The target was an HPt domain-containing protein from Gammaproteobacteria.

Target sequence: MRTFDLTAALGDRANQPEISRLLVAQLMTSNNEDTRKLRRAQEREQTQELNELAHRLAGMASLIHAHAVERACHQLEIACGESSVRKLADAVDDLVTALGELQCELHDWMTMTAPQGTAKS

Starting minibinder: SRRRRRRELRRLFQAILDKLEEKVKKKREVAGAGGEAEEAVEAEIQEILKQLRKLLQKFPFFRN

Predicted complex (target, then binder):
Amino acid sequence: MRTFDLTAALGDRANQPEISRLLVAQLMTSNNEDTRKLRRAQEREQTQELNELAHRLAGMASLIHAHAVERACHQLEIACGESSVRKLADAVDDLVTALGELQCELHDWMTMTAPQGTAKS
Amino acid sequence: SRRRRRRELRRLFQAILDKLEEKVKKKREVAGAGGEAEEAVEAEIQEILKQLRKLLQKFPFFRN
Repeated sequence: MRTFDLTAALGDRANQPEISRLLVAQLMTSNNEDTRKLRRAQEREQTQELNELAHRLAGMASLIHAHAVERACHQLEIACGESSVRKLADAVDDLVTALGELQCELHDWMTMTAPQGTAKS
Repeated sequence: SRRRRRRELRRLFQAILDKLEEKVKKKREVAGAGGEAEEAVEAEIQEILKQLRKLLQKFPFFRN
């Protein structure tokens, strides 16, 4: 069972591989950027930025029912409201891990659904 | 209300998907017809994808 659900976002359009692949490509690009932003904000101790990133990522995760990412976002938001550097670091690590797992599954989905001969010729 | 805003954003999301679906169909129709036609359709798709990305950034505002 996948840790995401494209039908939740796309409805009947999920049966159109080209549309699904465009959405997945946007999500993968955005998640890679957000992973980098999370690490940068962590290094710079930008707690407000971490909270804003968690809030936006929770929205994306909710759209596709990526529940592990959504839970990790919620824990990061909680950690941002506390004075514990360790809890904040652990929450960022957990969110980055959950995003990495989602990215692997999205990549696998892209590979499984790739049309034969669609590699750039 | 937040529920009404969420429904409005879902409607906008669906409208963006409809536009994307239409242009993807057009891209298949113009495949091989000429570089200018293909580039025009691709530019339209990229603009729609920018709108989609902006909309995805708005979902967090309606979770609370």

All structures and binding outcomes described here were computed, and none was measured.

The first variant, N64D, was predicted to be tolerated, performing about as well as the starting design. The binder's terminal residue lay in a loop and held no lasting contact with the target as either asparagine or aspartate, which probably explained why the added charge mattered little. The starting design remained the running best.

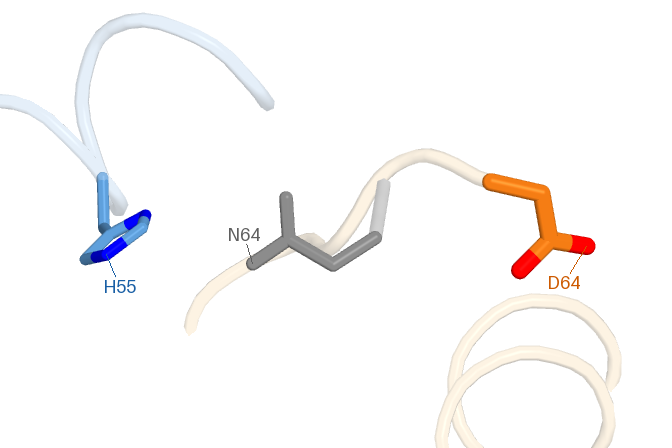
The N64D site and target His55, with the old side chain in gray, the new one in orange and target residues in blue. Only one of the repeated predictions is pictured each time, with dashes for its possible hydrogen bonds; the discussion ignores those that don't recur across predictions.

L17I made no appreciable difference in silico and was not retained. In the binder's first helix, isoleucine rested against target Leu10 and Arg13 just as leucine had, suggesting that either aliphatic shape could cover this patch.

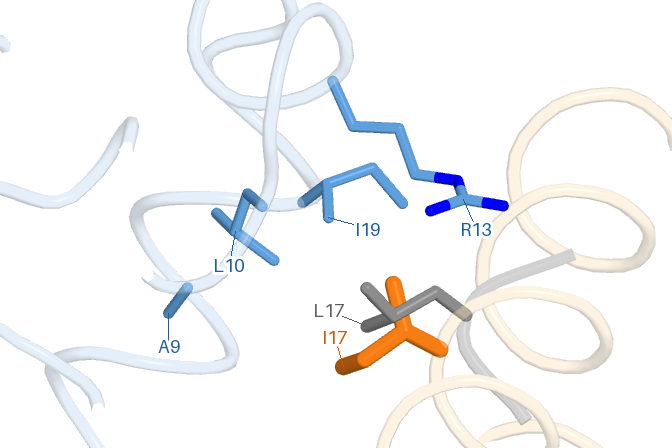
L17I with target Ala9, Leu10, Arg13 and Ile19.

L56F outperformed the running best in silico. Leu56, in the binder's second helix, had only grazed target Leu27 and Leu63, whereas phenylalanine packed against Leu23, Leu27, Ser30 and Met60. The larger ring appeared to fill a mostly hydrophobic space that leucine had left open. Elsewhere, binder Leu9 settled against target Gly59 and Leu63, and binder Arg6 formed a salt bridge with target Glu70. This variant became the running best.

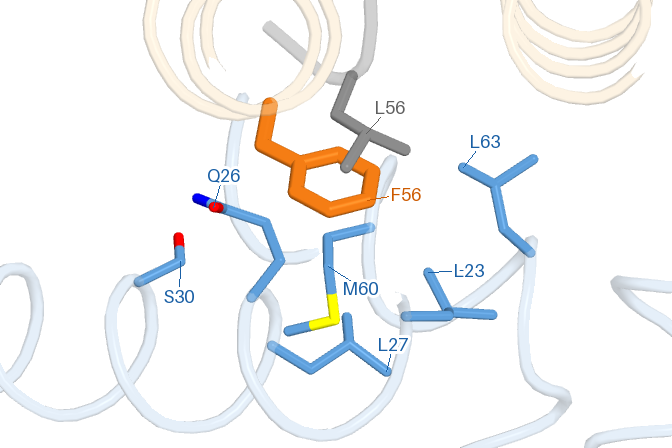
L56F with target Leu23, Gln26, Leu27, Ser30, Met60 and Leu63.

L9T was predicted to be damaging and was discarded. Threonine, in the first helix, kept none of the packing that leucine had made with target Gly59 and Leu63, and binder Arg10 and Phe13 lost their respective contacts with target Leu63 and Leu23. A short, polar side chain was probably unable to reach and cover this nonpolar surface.

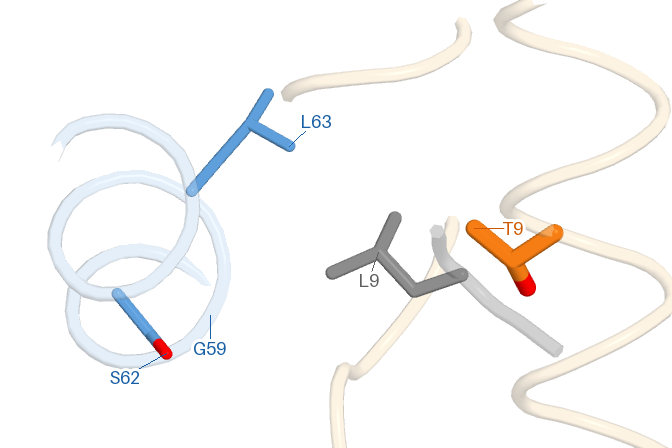
L9T with target Gly59, Ser62 and Leu63.

With D18F, the design underperformed the running best by a wide margin in silico. Asp18, in the binder's first helix, had formed a salt bridge with target Arg13, which the phenylalanine scarcely reached. Binder Leu9 and Arg6 also lost their contacts with target Gly59, Leu63 and Glu70. The likely cost was the removal of a complementary charge, so aspartate was kept.

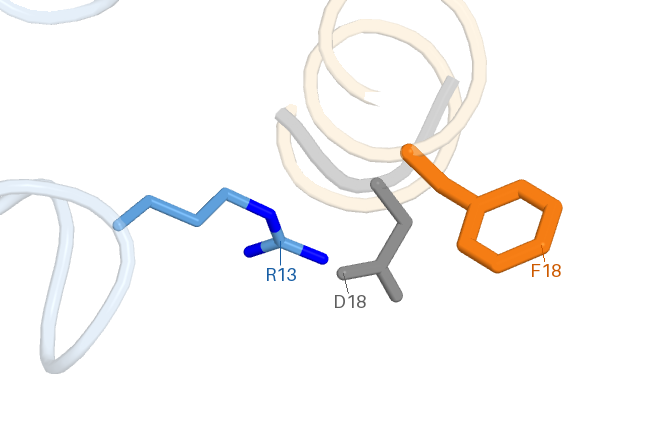
D18F with target Arg13.

I45L was predicted to be severely damaging and was rejected. Both side chains at this position in the second helix only brushed target Leu22, so the local contacts offered no explanation. The interactions of binder Arg6 and Leu9 were again lost, raising the possibility that isoleucine helped to set the alignment of the binder's helices.

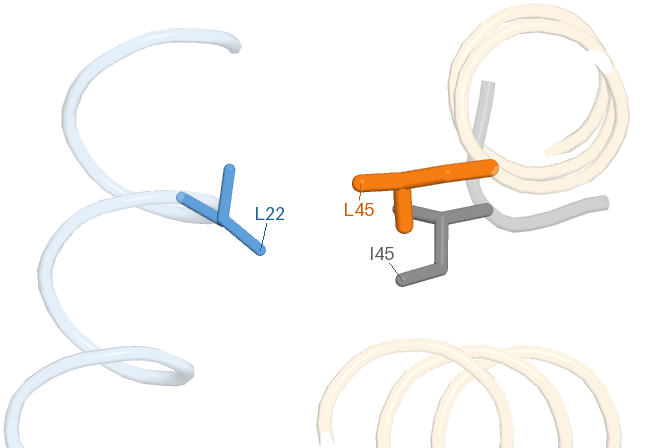
I45L with target Leu22.

The L49K variant underperformed heavily in silico and was set aside. Lysine, in the second helix, still lay against target Leu22 as leucine had, but binder Arg6 and Leu9 lost their hold on the target. The hydrocarbon part of lysine could preserve a contact, yet its charge was plausibly costly beside a hydrophobic residue.

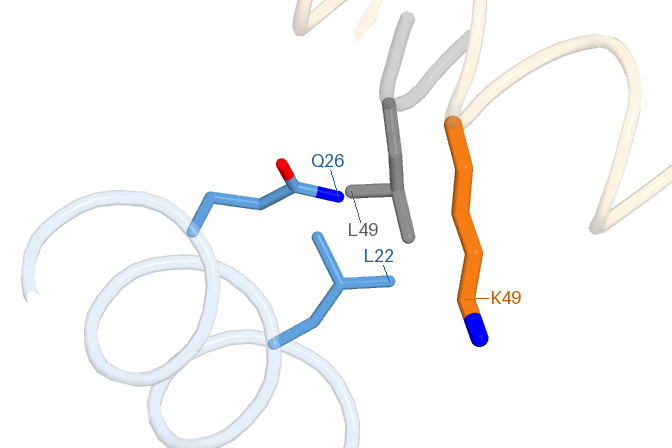
L49K with target Leu22 and Gln26.

For F13V, the prediction was essentially unchanged, and the running best was kept. Phe13, in the binder's first helix, had touched target Ala9, Leu23 and Leu63, while valine retained only Leu63. Binder Phe56 also lost contact with target Met60. The reduced packing carried no evident penalty, suggesting that a smaller hydrophobic residue sufficed here.

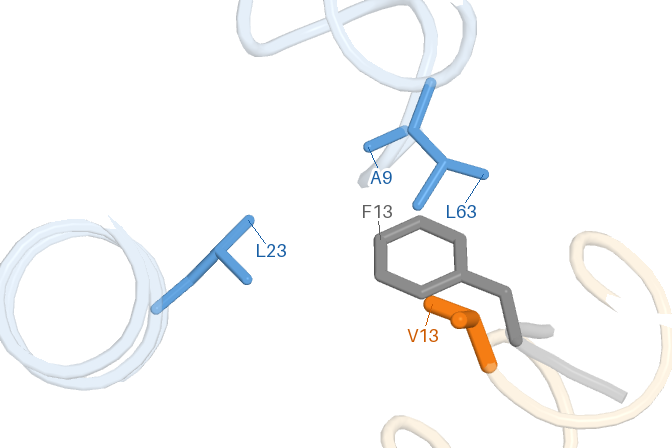
F13V with target Ala9, Leu23 and Leu63.

L20M underperformed in silico and was not adopted. Methionine, in the first helix, preserved leucine's contact with target Leu22 and extended to Ile19, but the interactions of binder Arg6 and Leu9 disappeared. The longer, more flexible side chain may have seated the helix less favorably, even though it touched more of the target locally.

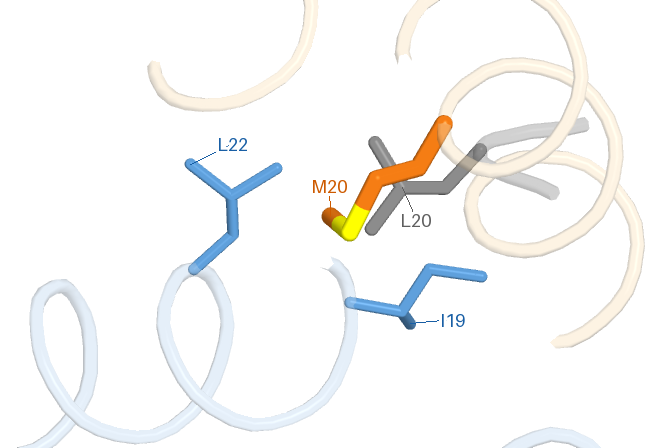
L20M with target Ile19 and Leu22.

L9E was predicted to be strongly damaging and was dropped. Glutamate made no persistent contact where leucine had covered target Gly59 and Leu63, and binder Arg10 also parted from Leu63. The penalty exceeded that of threonine, consistent with a charge being harder to accommodate on this nonpolar surface than a neutral polar group.

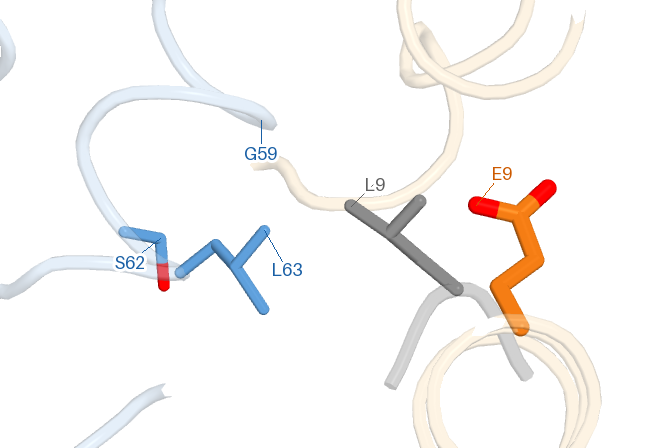
L9E with target Gly59, Ser62 and Leu63.

F59Y was predicted to be tolerated, with no clear gain, and was not carried forward. In the binder's C-terminal loop, Phe59 had only skimmed target Arg56. Tyrosine packed against Glu52 and Arg56 and hydrogen-bonded to the backbone of Glu52 and Leu53. These bonds may merely have replaced ones that the same groups would otherwise make with water.

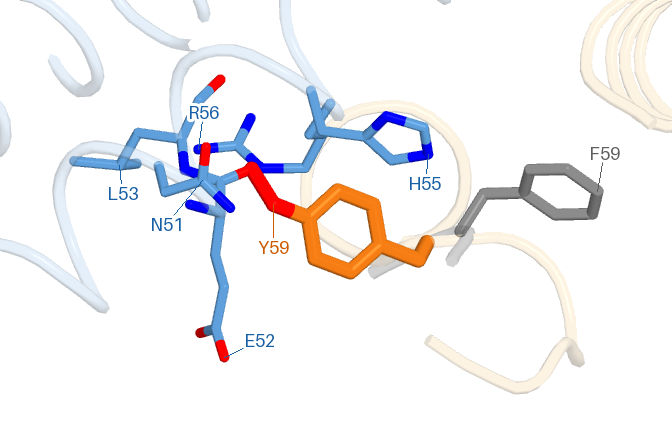
F59Y with target Asn51, Glu52, Leu53, His55 and Arg56.

R28K performed on a par with the running best in silico, and arginine stayed. Arg28, in the binder's first helix, had no stable partner in the running best, and lysine made only marginal contact with target Glu18. Exchanging positive residues at such a peripheral site probably altered little.

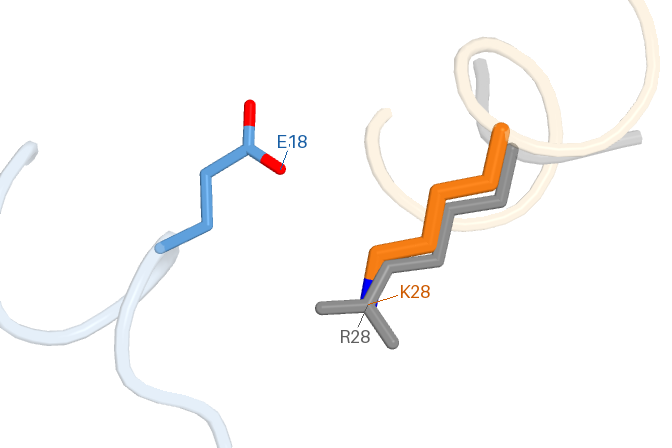
R28K with target Glu18.

The L9P variant underperformed in silico and was discarded. Proline lost leucine's packing on target Gly59 and Leu63, and binder Gln14 lost its hydrogen bond to the backbone of target Ala9. Proline could have disturbed the first helix, but its short reach, shared with threonine, may have been reason enough.

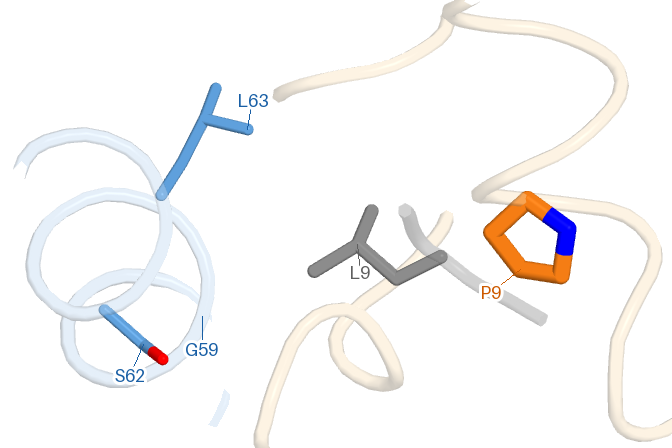
L9P with target Gly59, Ser62 and Leu63.

L20G was predicted to be highly damaging and was rejected. Leucine had packed against target Leu22, but with glycine the binder could not be placed reliably, so no new contacts could be assigned. Removing the side chain presumably sacrificed both hydrophobic packing and helix stability. Together with the methionine result, this suggested a need for leucine's particular size and shape.

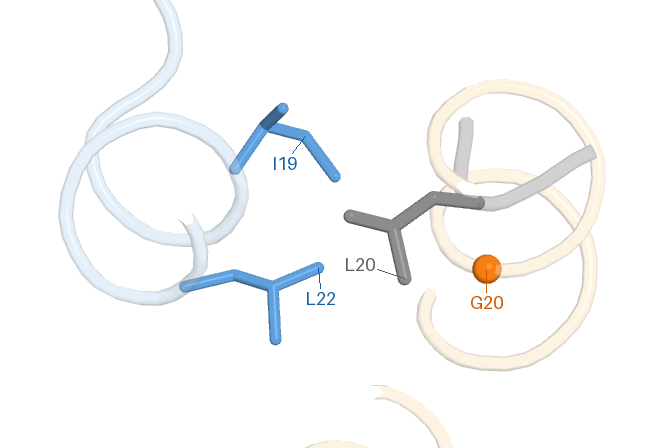
L20G with target Ile19 and Leu22.

F61K was predicted to be tolerated but offered no advantage, leaving the running best in place. Neither phenylalanine nor lysine engaged the target consistently from this loop position, which probably allowed so large a change in chemistry to pass unpenalized.

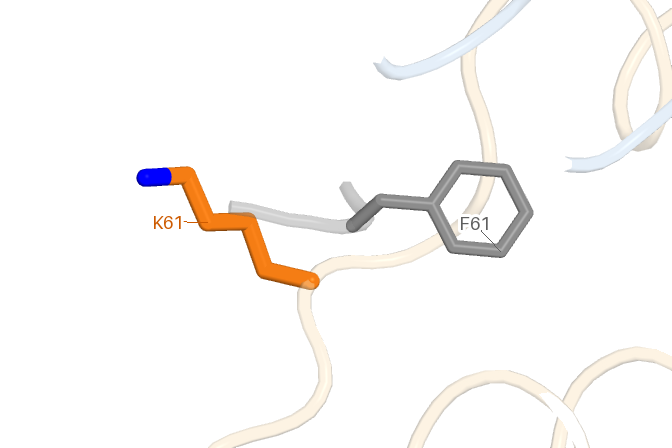
F61K, with the old binder superimposed on the new pose and no target residue near enough to be drawn.

F61I likewise left the prediction about level and was not kept. Isoleucine found no regular partner on the target either, supporting the view that this position contributed little in the running best.

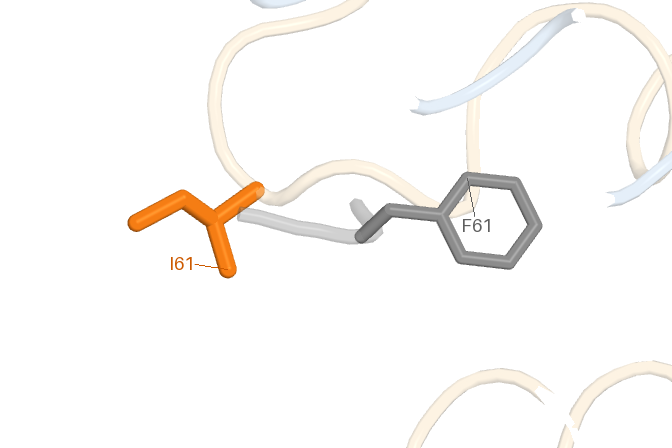
F61I, with the old binder overlaid on the new pose and no target residue within drawing range.

I45M underperformed markedly in silico and was not retained. Methionine packed against target Leu22, which isoleucine had hardly reached, yet the contacts of binder Arg6 and Leu9 were lost once more. Since leucine had fared similarly, hydrophobicity alone seemed insufficient, and isoleucine's branching close to the backbone may have mattered to the binder's own packing.

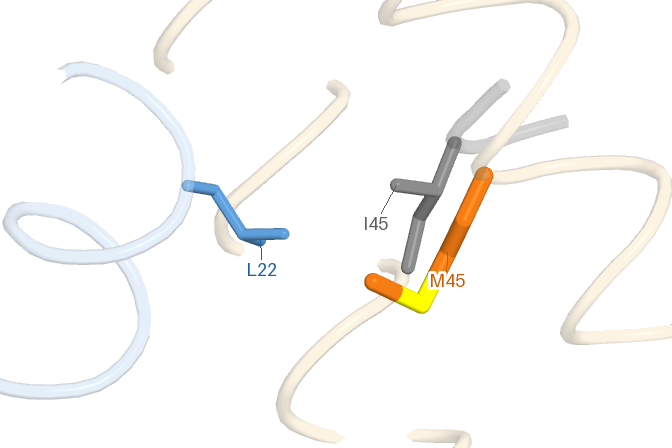
I45M with target Leu22.

L9F was predicted to be advantageous and became the running best. Phenylalanine maintained leucine's contacts with target Gly59 and Leu63 and added Met60. Because glycine has no side chain, it probably left room for a broad ring to lie close to the target helix, covering a surface that threonine, glutamate and proline had not engaged.

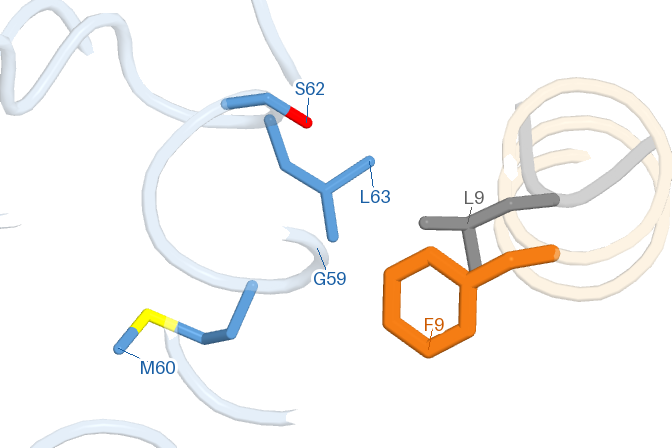
L9F with target Gly59, Met60, Ser62 and Leu63.

The best design overall therefore carried L56F+L9F. It far outperformed the starting design in silico, and its interface was predicted with confidence.

Final minibinder: SRRRRRREFRRLFQAILDKLEEKVKKKREVAGAGGEAEEAVEAEIQEILKQLRKLFQKFPFFRN

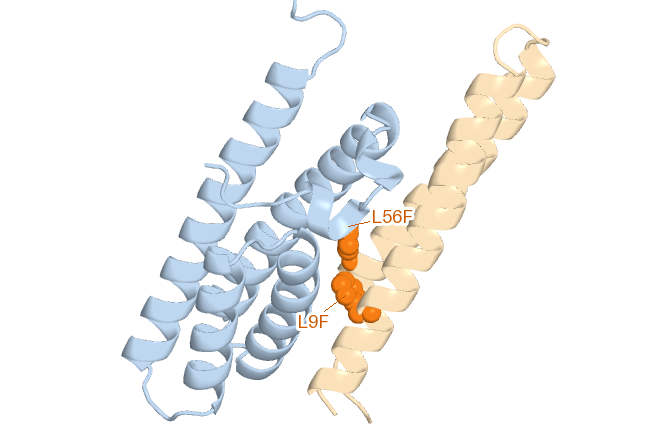
The final complex, with the target in pale blue, the binder in pale orange and the side chains that differ from the start as orange spheres.

The predictions favored, above all, large aromatic side chains at binder positions 9 and 56. In the final model, both phenylalanines met target Met60 and Leu63, with Phe9 extending to Gly59 and Phe56 to Leu27 and Ser30. Around target Leu22, the preference was for leucine at binder positions 20 and 49, supported by isoleucine at 45. Target Arg13 was best served by acidic partners: Asp18, whose replacement was costly, and Glu21, which also formed a modelled salt bridge but was never varied.

Binder positions 13 and 17 accepted other hydrophobic residues, while the mutations at 28, 59, 61 and 64 brought no clear predicted change, although Phe61 did contact the target in the final model. The predictions argued against short or charged residues at 9, an aromatic in place of the charge at 18, lysine at 49, glycine or methionine at 20, and even conservative replacements at 45. Added contacts were not sufficient in themselves, and predicted binding improved only where a larger ring extended the packing on the hydrophobic surface around target Met60 and Leu63.